# Designing a minibinder for the Selenomonas PTS system fructose IIA component

The binder covers a mostly helical surface on the PTS system fructose IIA component from Selenomonas, where nonpolar side chains lie alongside polar and charged ones.

Target sequence, which may be one domain of the protein: MFAIIVGTHGRLAEELLSSVEMIFGEVQNTAAVTFLPGEGPADITAKYEAVLEKLDTSGGVLFLVDIFGGTPYNAACRIVINNEQYGIVTGVSMPMLVDMANTQALDEGTDIRALMEKAASVGQKGIRLFHASAVNS

Starting binder, 69 residues: GKMSISQVVKRFKEIDAEAESEEELERRMEAFLKSSGLDLNPNNGAALLILVMRSPEMERALARIIARQ

Folding the sequences together gives this model.
Amino acid sequence: MFAIIVGTHGRLAEELLSSVEMIFGEVQNTAAVTFLPGEGPADITAKYEAVLEKLDTSGGVLFLVDIFGGTPYNAACRIVINNEQYGIVTGVSMPMLVDMANTQALDEGTDIRALMEKAASVGQKGIRLFHASAVNS
Amino acid sequence: GKMSISQVVKRFKEIDAEAESEEELERRMEAFLKSSGLDLNPNNGAALLILVMRSPEMERALARIIARQ
């Protein structure tokens, strides 16, 4: 079973997980990590390490972070670089997190790079456009 | 008993692989939902849509089923 760590500026990670649990149900082996005002890189690194001690990491770890190049991303990179079974995907969204929670529940993930590609694909496909011209034209 | 969202989606994917038309797919998905014990509601309907959206056929079929609720 792989672990999921959601890392974001502010409490977005907590709210994303809460919203996913509203529609999907309880999410196992997953932690929300916040990067709050007044914190620095060492603070979120300590939070990541603390959740890694509690989660089942035997199947790898997937970090889902808010934005590329932000502190949640950079702190995760320092951890991920040391472990080939870990990966990072940016642009975390409800579709991305729902799909990864489902994949984890079915224990379908066998390769962290394949999980990363799936998460990215779902995140992109979850973005849809609608304008009245699609109906009224 | 009552099936989880994950178990329902797994079965949906099996039905999708077997069905020979979108009409058959929708009919079988709806029949299975009724037998699954999963009480379809706006919340779990949203999760199901997300989990099938990589198949346009399954997404359309499920969207029609939800709209009839």

All structures and binding effects here are computed predictions, with no experimental measurements behind them.

The binder's helix 1 lies against target Phe24, Asn102 and Leu106. Its helix 3 runs from target Met22 and Ile23, past Pro95 and Val98, to Val122 and Lys125, and its helix 4 reaches target Arg128. Each round makes substitutions in the working design, the best so far, and is compared with it.

## Contacts from helices 1, 3 and 4

Round 1. What happens when binder Ile5 goes to Leu and Asn43 to Met?

Prediction: Predicted affinity decreases sharply, and the starting design stays. Ile5 in helix 1 rests on target Phe24, and Asn43 in helix 3 on target Met22 and Ile23. The variant cannot be placed reliably on the target, so its contacts are unknown and neither substitution can be singled out.

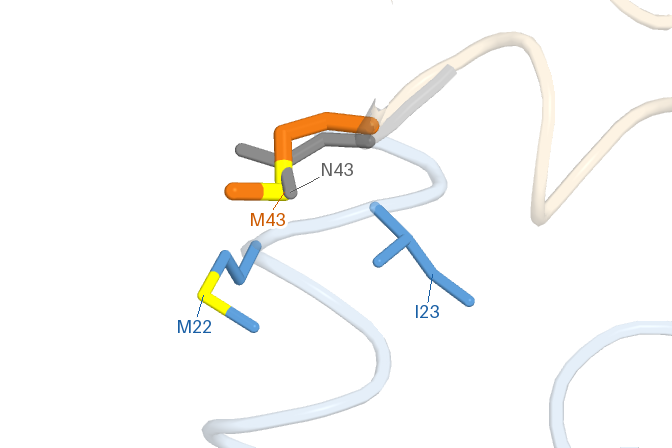
Binder Asn43 to Met, with the old side chain in gray, the new one in orange, and target Met22 and Ile23 in blue. These views use one predicted model apiece and draw its polar contacts as dashes; only those that persist from model to model count as bonds in the text.

Round 2. How does the binder fare with Asn44 to His and Glu59 to His?

Prediction: Predicted binding is greatly reduced, and both are dropped. Asn44 only grazes target Ile23, whereas Glu59 in helix 4 forms a salt bridge with target Arg128. A mostly neutral histidine would probably forfeit that attraction, though there is no dependable model of the new complex to show it.

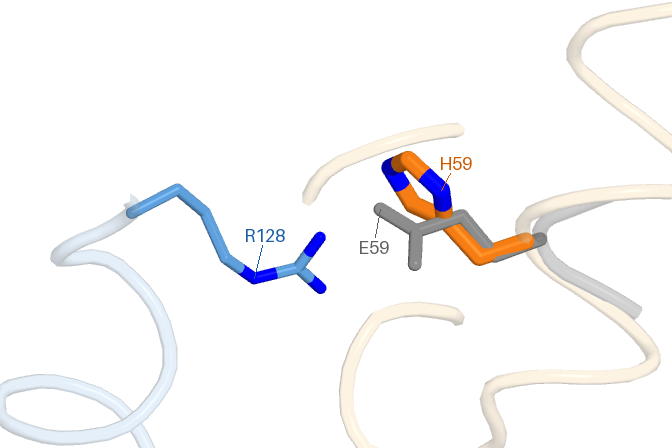
Binder Glu59 to His beside target Arg128.

Round 3. What follows from Lys13 to Arg and Ala63 to Lys?

Prediction: Predicted affinity increases, and both enter the working design. Neither old residue has a lasting target contact. Arg13 in helix 1 now forms a salt bridge with target Glu108, although it also nears target Lys118, and Lys63 in helix 4 approaches target Arg128. The bridge may outweigh these encounters between positive charges, but the substitutions are not tested separately.

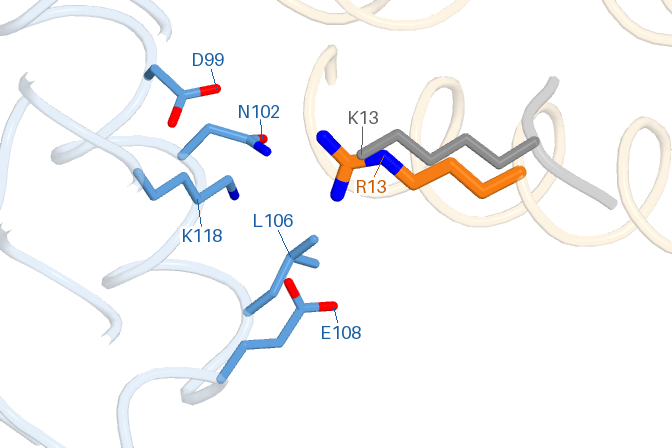
Binder Lys13 to Arg with target Asp99, Asn102, Leu106, Glu108 and Lys118.

## The helix 3 face and its surroundings

Round 4. What is the effect of Ile5 to Val, Ala47 to Leu and Leu51 to Glu?

Prediction: Predicted affinity decreases steeply, so none is kept. Ala47 sits against target Ile23, and Leu51 against target Phe24, Val98, Asp99 and Asn102. The variant has no reliable placement. Leucine may crowd position 47, and glutamate would bring a negative charge to a partly nonpolar patch that includes the acidic target Asp99.

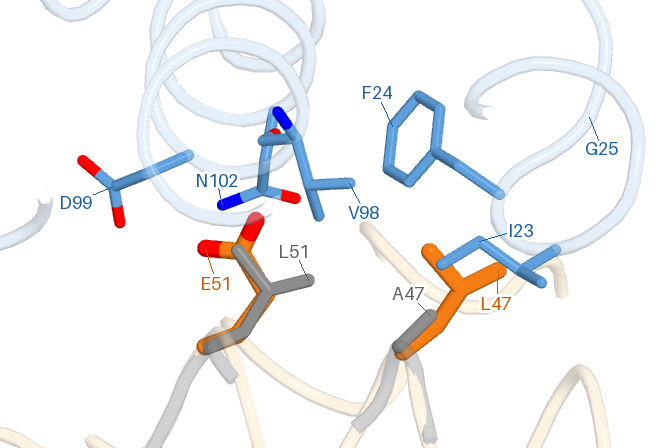
Binder Ala47 to Leu and Leu51 to Glu, overlaid on the earlier design's pose, with target Ile23, Phe24, Val98, Asp99 and Asn102.

Round 5. What comes of pairing Asn43 to Tyr with Ile50 to Ala?

Prediction: Predicted binding is reduced, and the pair is set aside. Tyr43 meets target Met22 and Ile23, as asparagine does. Ile50 nestles against target Pro95 and Val98, which the short Ala50 hardly reaches. Lost nonpolar packing is a plausible cause.

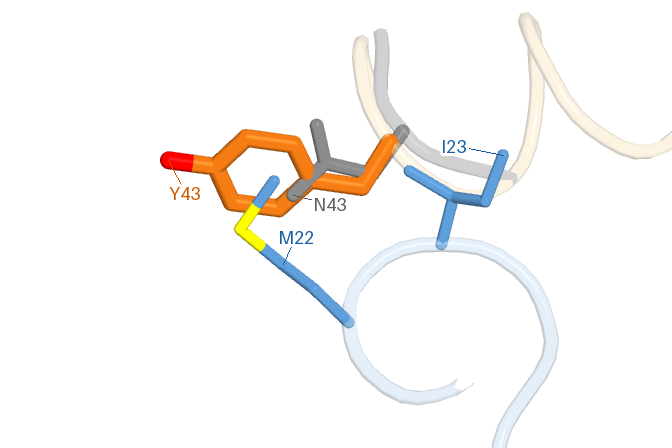
Binder Asn43 to Tyr beside target Met22 and Ile23.

Round 6. What if Arg13 goes to Ala and Met53 to Trp?

Prediction: There is a large decrease in predicted affinity, and neither is retained. Ala13 gives up the salt bridge to target Glu108. Met53 lies along target Val122, Lys125 and Gly126, while Trp53 misses Gly126. Elsewhere, binder Ser6 leaves target Leu106, and binder Arg54 moves away from target Lys118 and Val122. The missing bridge, a shift caused by the bulky ring, or both may be responsible.

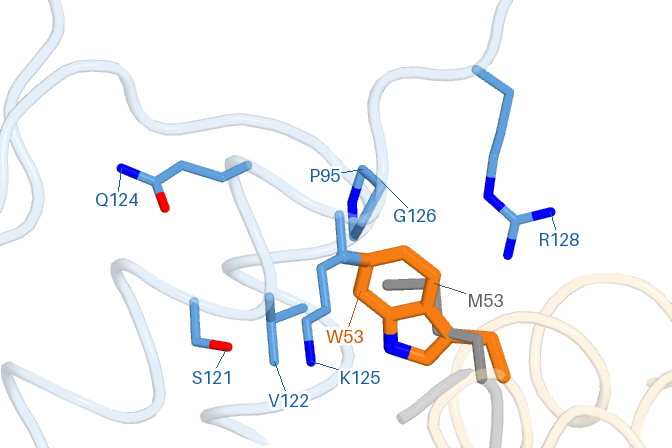
Binder Met53 to Trp among target Pro95, Val122, Lys125, Gly126 and Arg128.

Round 7. How do Ile50 to Tyr, Leu51 to Gln and Arg54 to Phe act together?

Prediction: Predicted binding is strongly reduced, and the working design stands. Ile50 and Leu51 cover the patch around target Val98, while Arg54, in the loop after helix 3, leans on target Val122 and Lys125. No trustworthy arrangement emerges for the variant. Added bulk and polarity may disrupt the nonpolar fit.

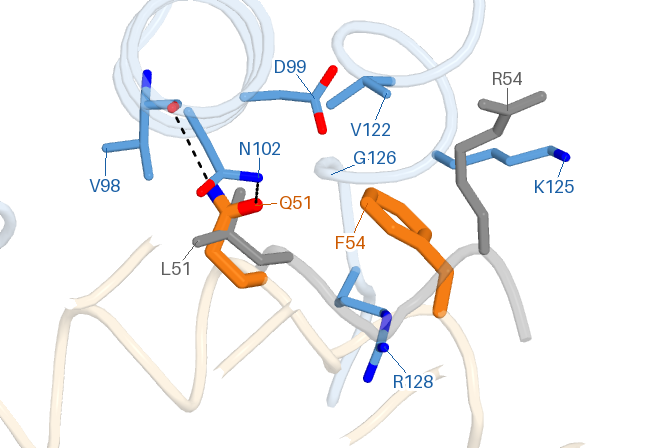
Binder Leu51 to Gln and Arg54 to Phe with target Val98, Asp99, Asn102, Val122 and Lys125.

Round 8. What does Phe32 to His do in helix 2?

Prediction: Predicted binding is essentially unchanged, and Phe32 stays. Neither ring makes steady contact with the target, which probably explains why the added polarity matters so little.

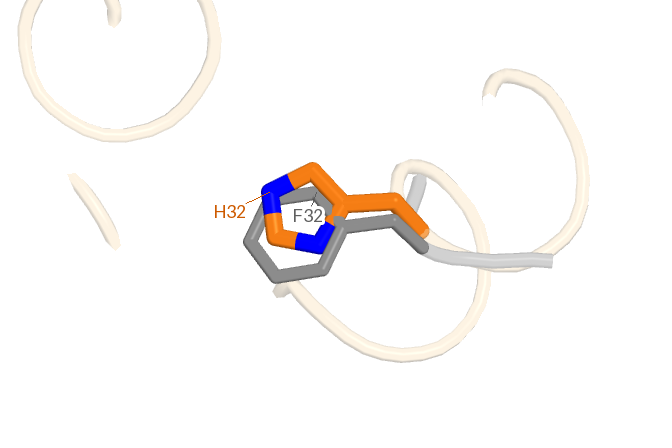
Binder Phe32 to His, with no target residue near enough to draw.

Round 9. What does Ile50 to Ala do alone?

Prediction: Predicted affinity decreases, so Ile50 remains. Alanine keeps contact with target Pro95 but loses target Val98, and binder Asn43 slips off target Met22. This isolates a substitution from round 5 and suggests that position 50 needs enough nonpolar bulk to span its patch.

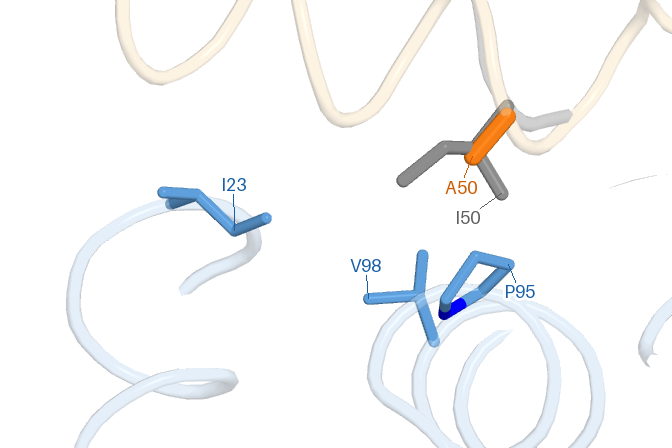
Binder Ile50 to Ala with target Ile23, Pro95 and Val98.

Round 10. What results from Lys10 to Met, Asn43 to Tyr and Lys63 to Val?

Prediction: Predicted binding is reduced, and all are discarded. Met10 preserves the lysine's contact with target Leu106, Tyr43 still meets target Met22 and Ile23, and Val63 removes a positive charge near target Arg128. These contacts do not explain the decline.

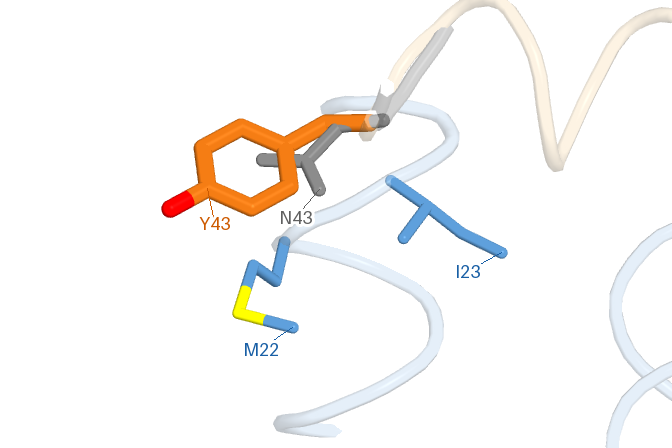
Binder Asn43 to Tyr next to target Met22 and Ile23.

Round 11. How does the design respond to Lys10 to Trp, Arg13 to Asn and Ala47 to Tyr?

Prediction: Predicted affinity decreases greatly, and none carries forward. The old residues engage target Leu106, Glu108 and Ile23, respectively, while the variant's position on the target is uncertain. Asparagine cannot form the salt bridge, and either large ring might crowd the interface.

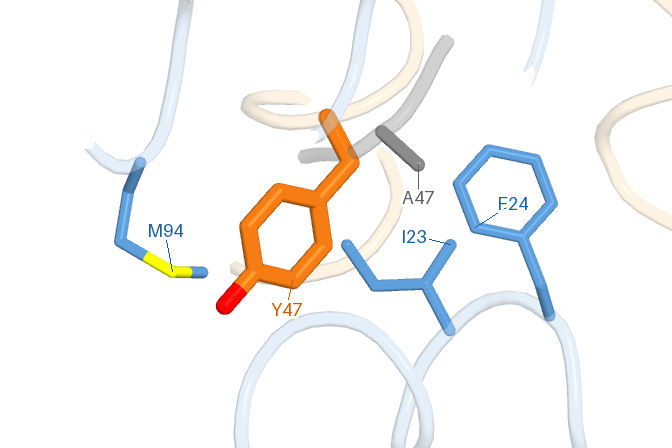
Binder Ala47 to Tyr with target Ile23, Phe24 and Met94.

## Helix 1 and the flanking loops

Round 12. What happens with Val9 to Thr in helix 1?

Prediction: Predicted affinity stays about level, and Val9 is retained. These similarly sized side chains both just brush target Asn102, so the new hydroxyl appears to add little.

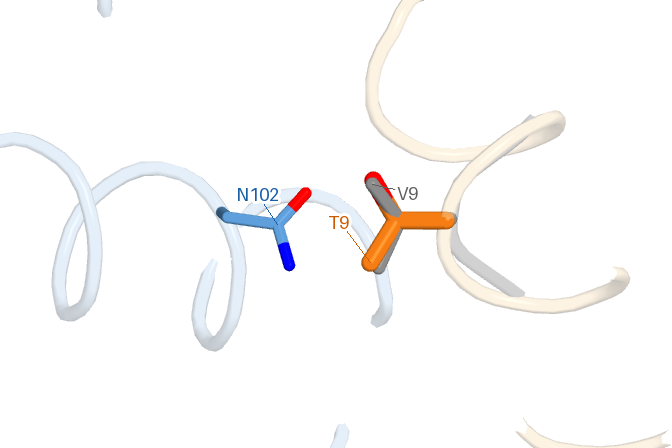
Binder Val9 to Thr beside target Asn102.

Round 13. What is the effect of Arg54 to Val in the loop after helix 3?

Prediction: Predicted binding is about the same, so Arg54 stays. Arginine lies against target Val122 and Lys125 but brings its charge near target Lys118. Valine removes that charge and scarcely reaches target Val122 and Lys125. Relief from repulsion may offset the lost packing.

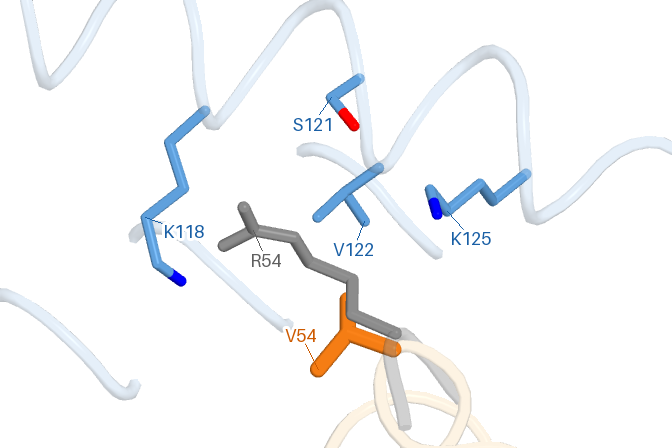
Binder Arg54 to Val with target Lys118, Ser121, Val122 and Lys125.

Round 14. What is the effect of Arg54 to Met?

Prediction: Predicted binding is improved, and Met54 joins the working design. It keeps the contacts with target Val122 and Lys125, adds target Ser121, and places no charge near target Lys118. Taken with the valine result, this suggests that the site rewards a side chain that is both long and neutral.

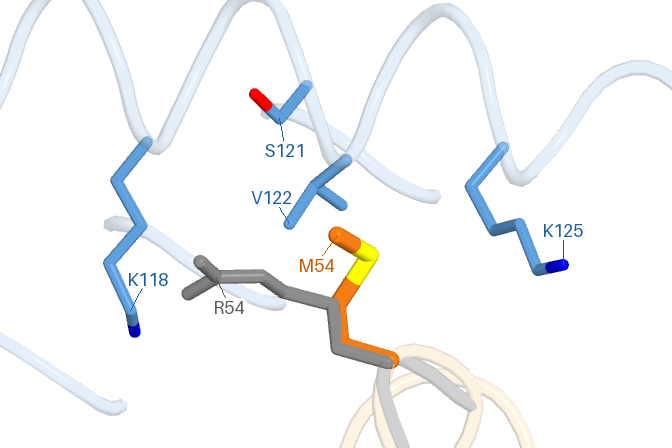
Binder Arg54 to Met with target Lys118, Ser121, Val122 and Lys125.

Round 15. What comes of Ser4 to Thr, just before helix 1?

Prediction: There is little change in predicted affinity, and Ser4 remains. Neither residue holds a contact with the target. Binder Met54 loses touch with target Ser121, hinting that this particular contact is dispensable.

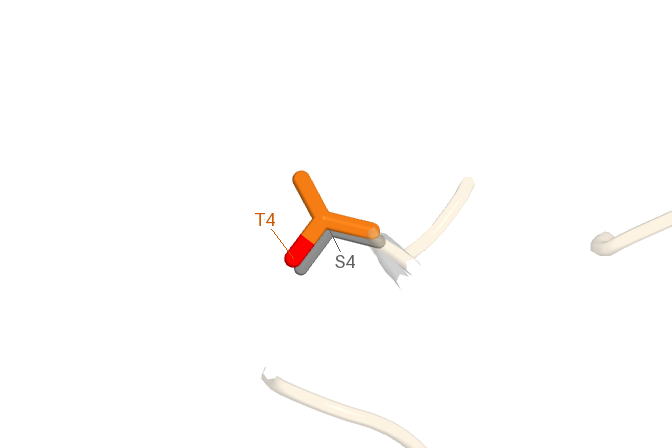
Binder Ser4 to Thr, with no target residue close enough to show.

Round 16. How does Ile5 to Tyr fare in helix 1?

Prediction: Predicted affinity decreases sharply, and Ile5 is kept. Tyrosine still rests on target Phe24 and adds a hydrogen bond to the backbone of target Ile23. Binder Ser6 also gains a backbone hydrogen bond to target Asn102, but binder Leu51 loses target Asp99. The larger ring may shift how the binder sits, though the contacts hardly account for so large a loss. Extra hydrogen bonds do not guarantee better predicted binding.

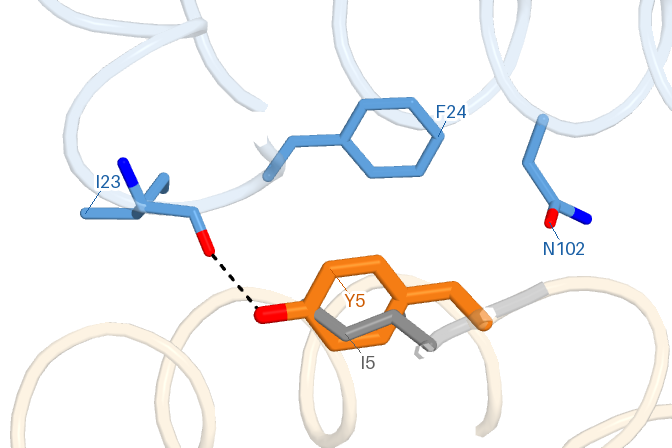
Binder Ile5 to Tyr with target Ile23, Phe24 and Asn102.

## Across the helical face

Round 17. What follows from Ser6 to Pro, Asn44 to Ser and Gly45 to Gln?

Prediction: Predicted affinity increases, and all three pass into the working design. Ser6 hydrogen-bonds to target Asn102 and touches target Leu106. Pro6 exchanges that bond for broader nonpolar contact with target Phe24, Ala105 and Leu106. Position 44 still only skims target Ile23, and position 45 stays out of steady contact. Proline's packing is a plausible cause, but replacing glycine might also stabilize helix 3, so the credit cannot be assigned.

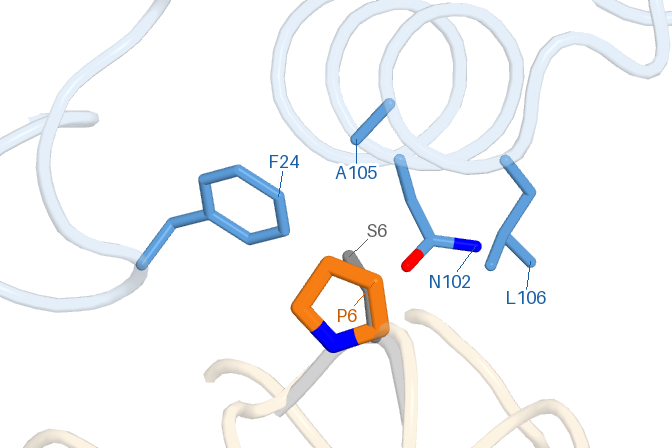
Binder Ser6 to Pro with target Phe24, Asn102, Ala105 and Leu106.

Round 18. What if Ser44 goes to Ala and Met53 to Ser?

Prediction: Predicted binding is reduced, and neither is adopted. Position 44 remains at the fringe of target Ile23. Met53 covers target Val122, Lys125 and Gly126, whereas the small, polar Ser53 only grazes target Lys125 and Arg128. That lost packing is the likelier explanation.

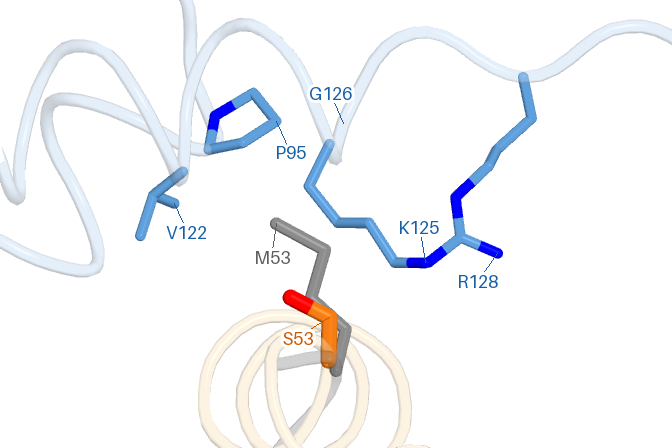
Binder Met53 to Ser with target Pro95, Val122, Lys125, Gly126 and Arg128.

Round 19. What results from Ile50 to Leu, Leu51 to Gln and Glu59 to Lys?

Prediction: Predicted affinity decreases by a wide margin, and the working design is retained. Ile50 and Leu51 pack around target Val98, and Glu59 pairs with target Arg128. The variant's contacts cannot be established. Reshaped packing, a polar glutamine and a lysine facing a positive charge could each contribute.

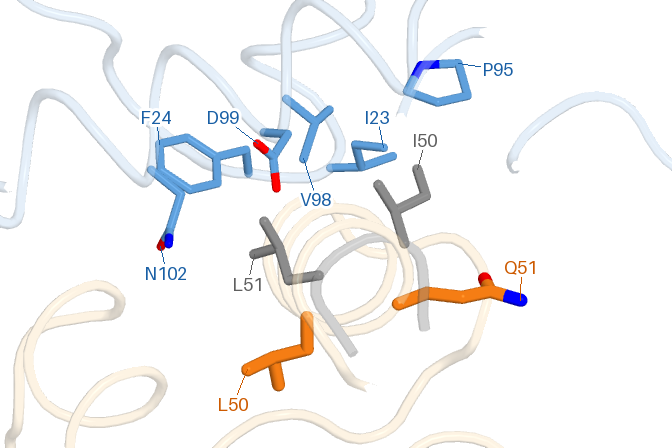
Binder Ile50 to Leu and Leu51 to Gln, overlaid on the earlier design's pose, with target Ile23, Phe24, Pro95, Val98, Asp99 and Asn102.

## The whole interface

The best design comes from round 17, and its predicted binding is greatly improved over the start, with a confidently modelled interface. It carries Ser6 to Pro, Lys13 to Arg, Asn44 to Ser, Gly45 to Gln, Arg54 to Met and Ala63 to Lys.

Final binder: GKMSIPQVVKRFREIDAEAESEEELERRMEAFLKSSGLDLNPNSQAALLILVMMSPEMERALKRIIARQ

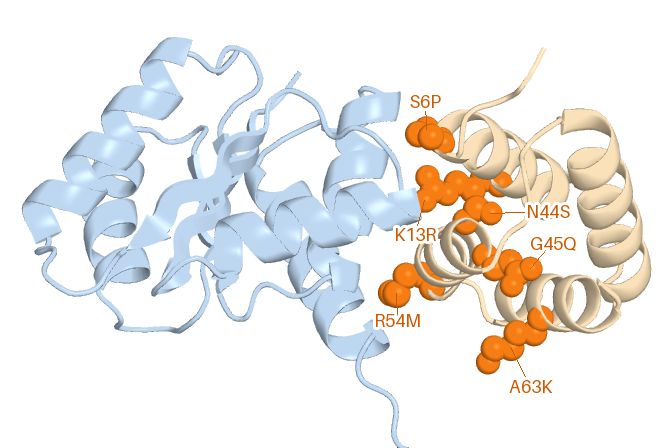
The final complex, with the target in pale blue, the binder in pale orange, and side chains that differ from the start as orange spheres.

The predictions favor a nonpolar centre on binder helix 3, with Ile50 spanning target Pro95 and Val98, Leu51 meeting target Phe24 and Val98, and Met53 lying along target Val122, Lys125 and Gly126. In the adjoining loop, they favor the long, neutral Met54. On helix 1, the preferred design sets Ile5 and Pro6 against target Phe24. Complementary charges complete the interface, with binder Arg13 facing target Glu108 and binder Glu59 facing target Arg128.

Single substitutions argue against shrinking binder position 50 to alanine or enlarging position 5 to tyrosine. With less certainty, because the changes come in combinations, the predictions also favor keeping Asn43 and both salt bridges, and avoiding bulk at position 47, polar or acidic side chains at 51, and very small or very large ones at 53.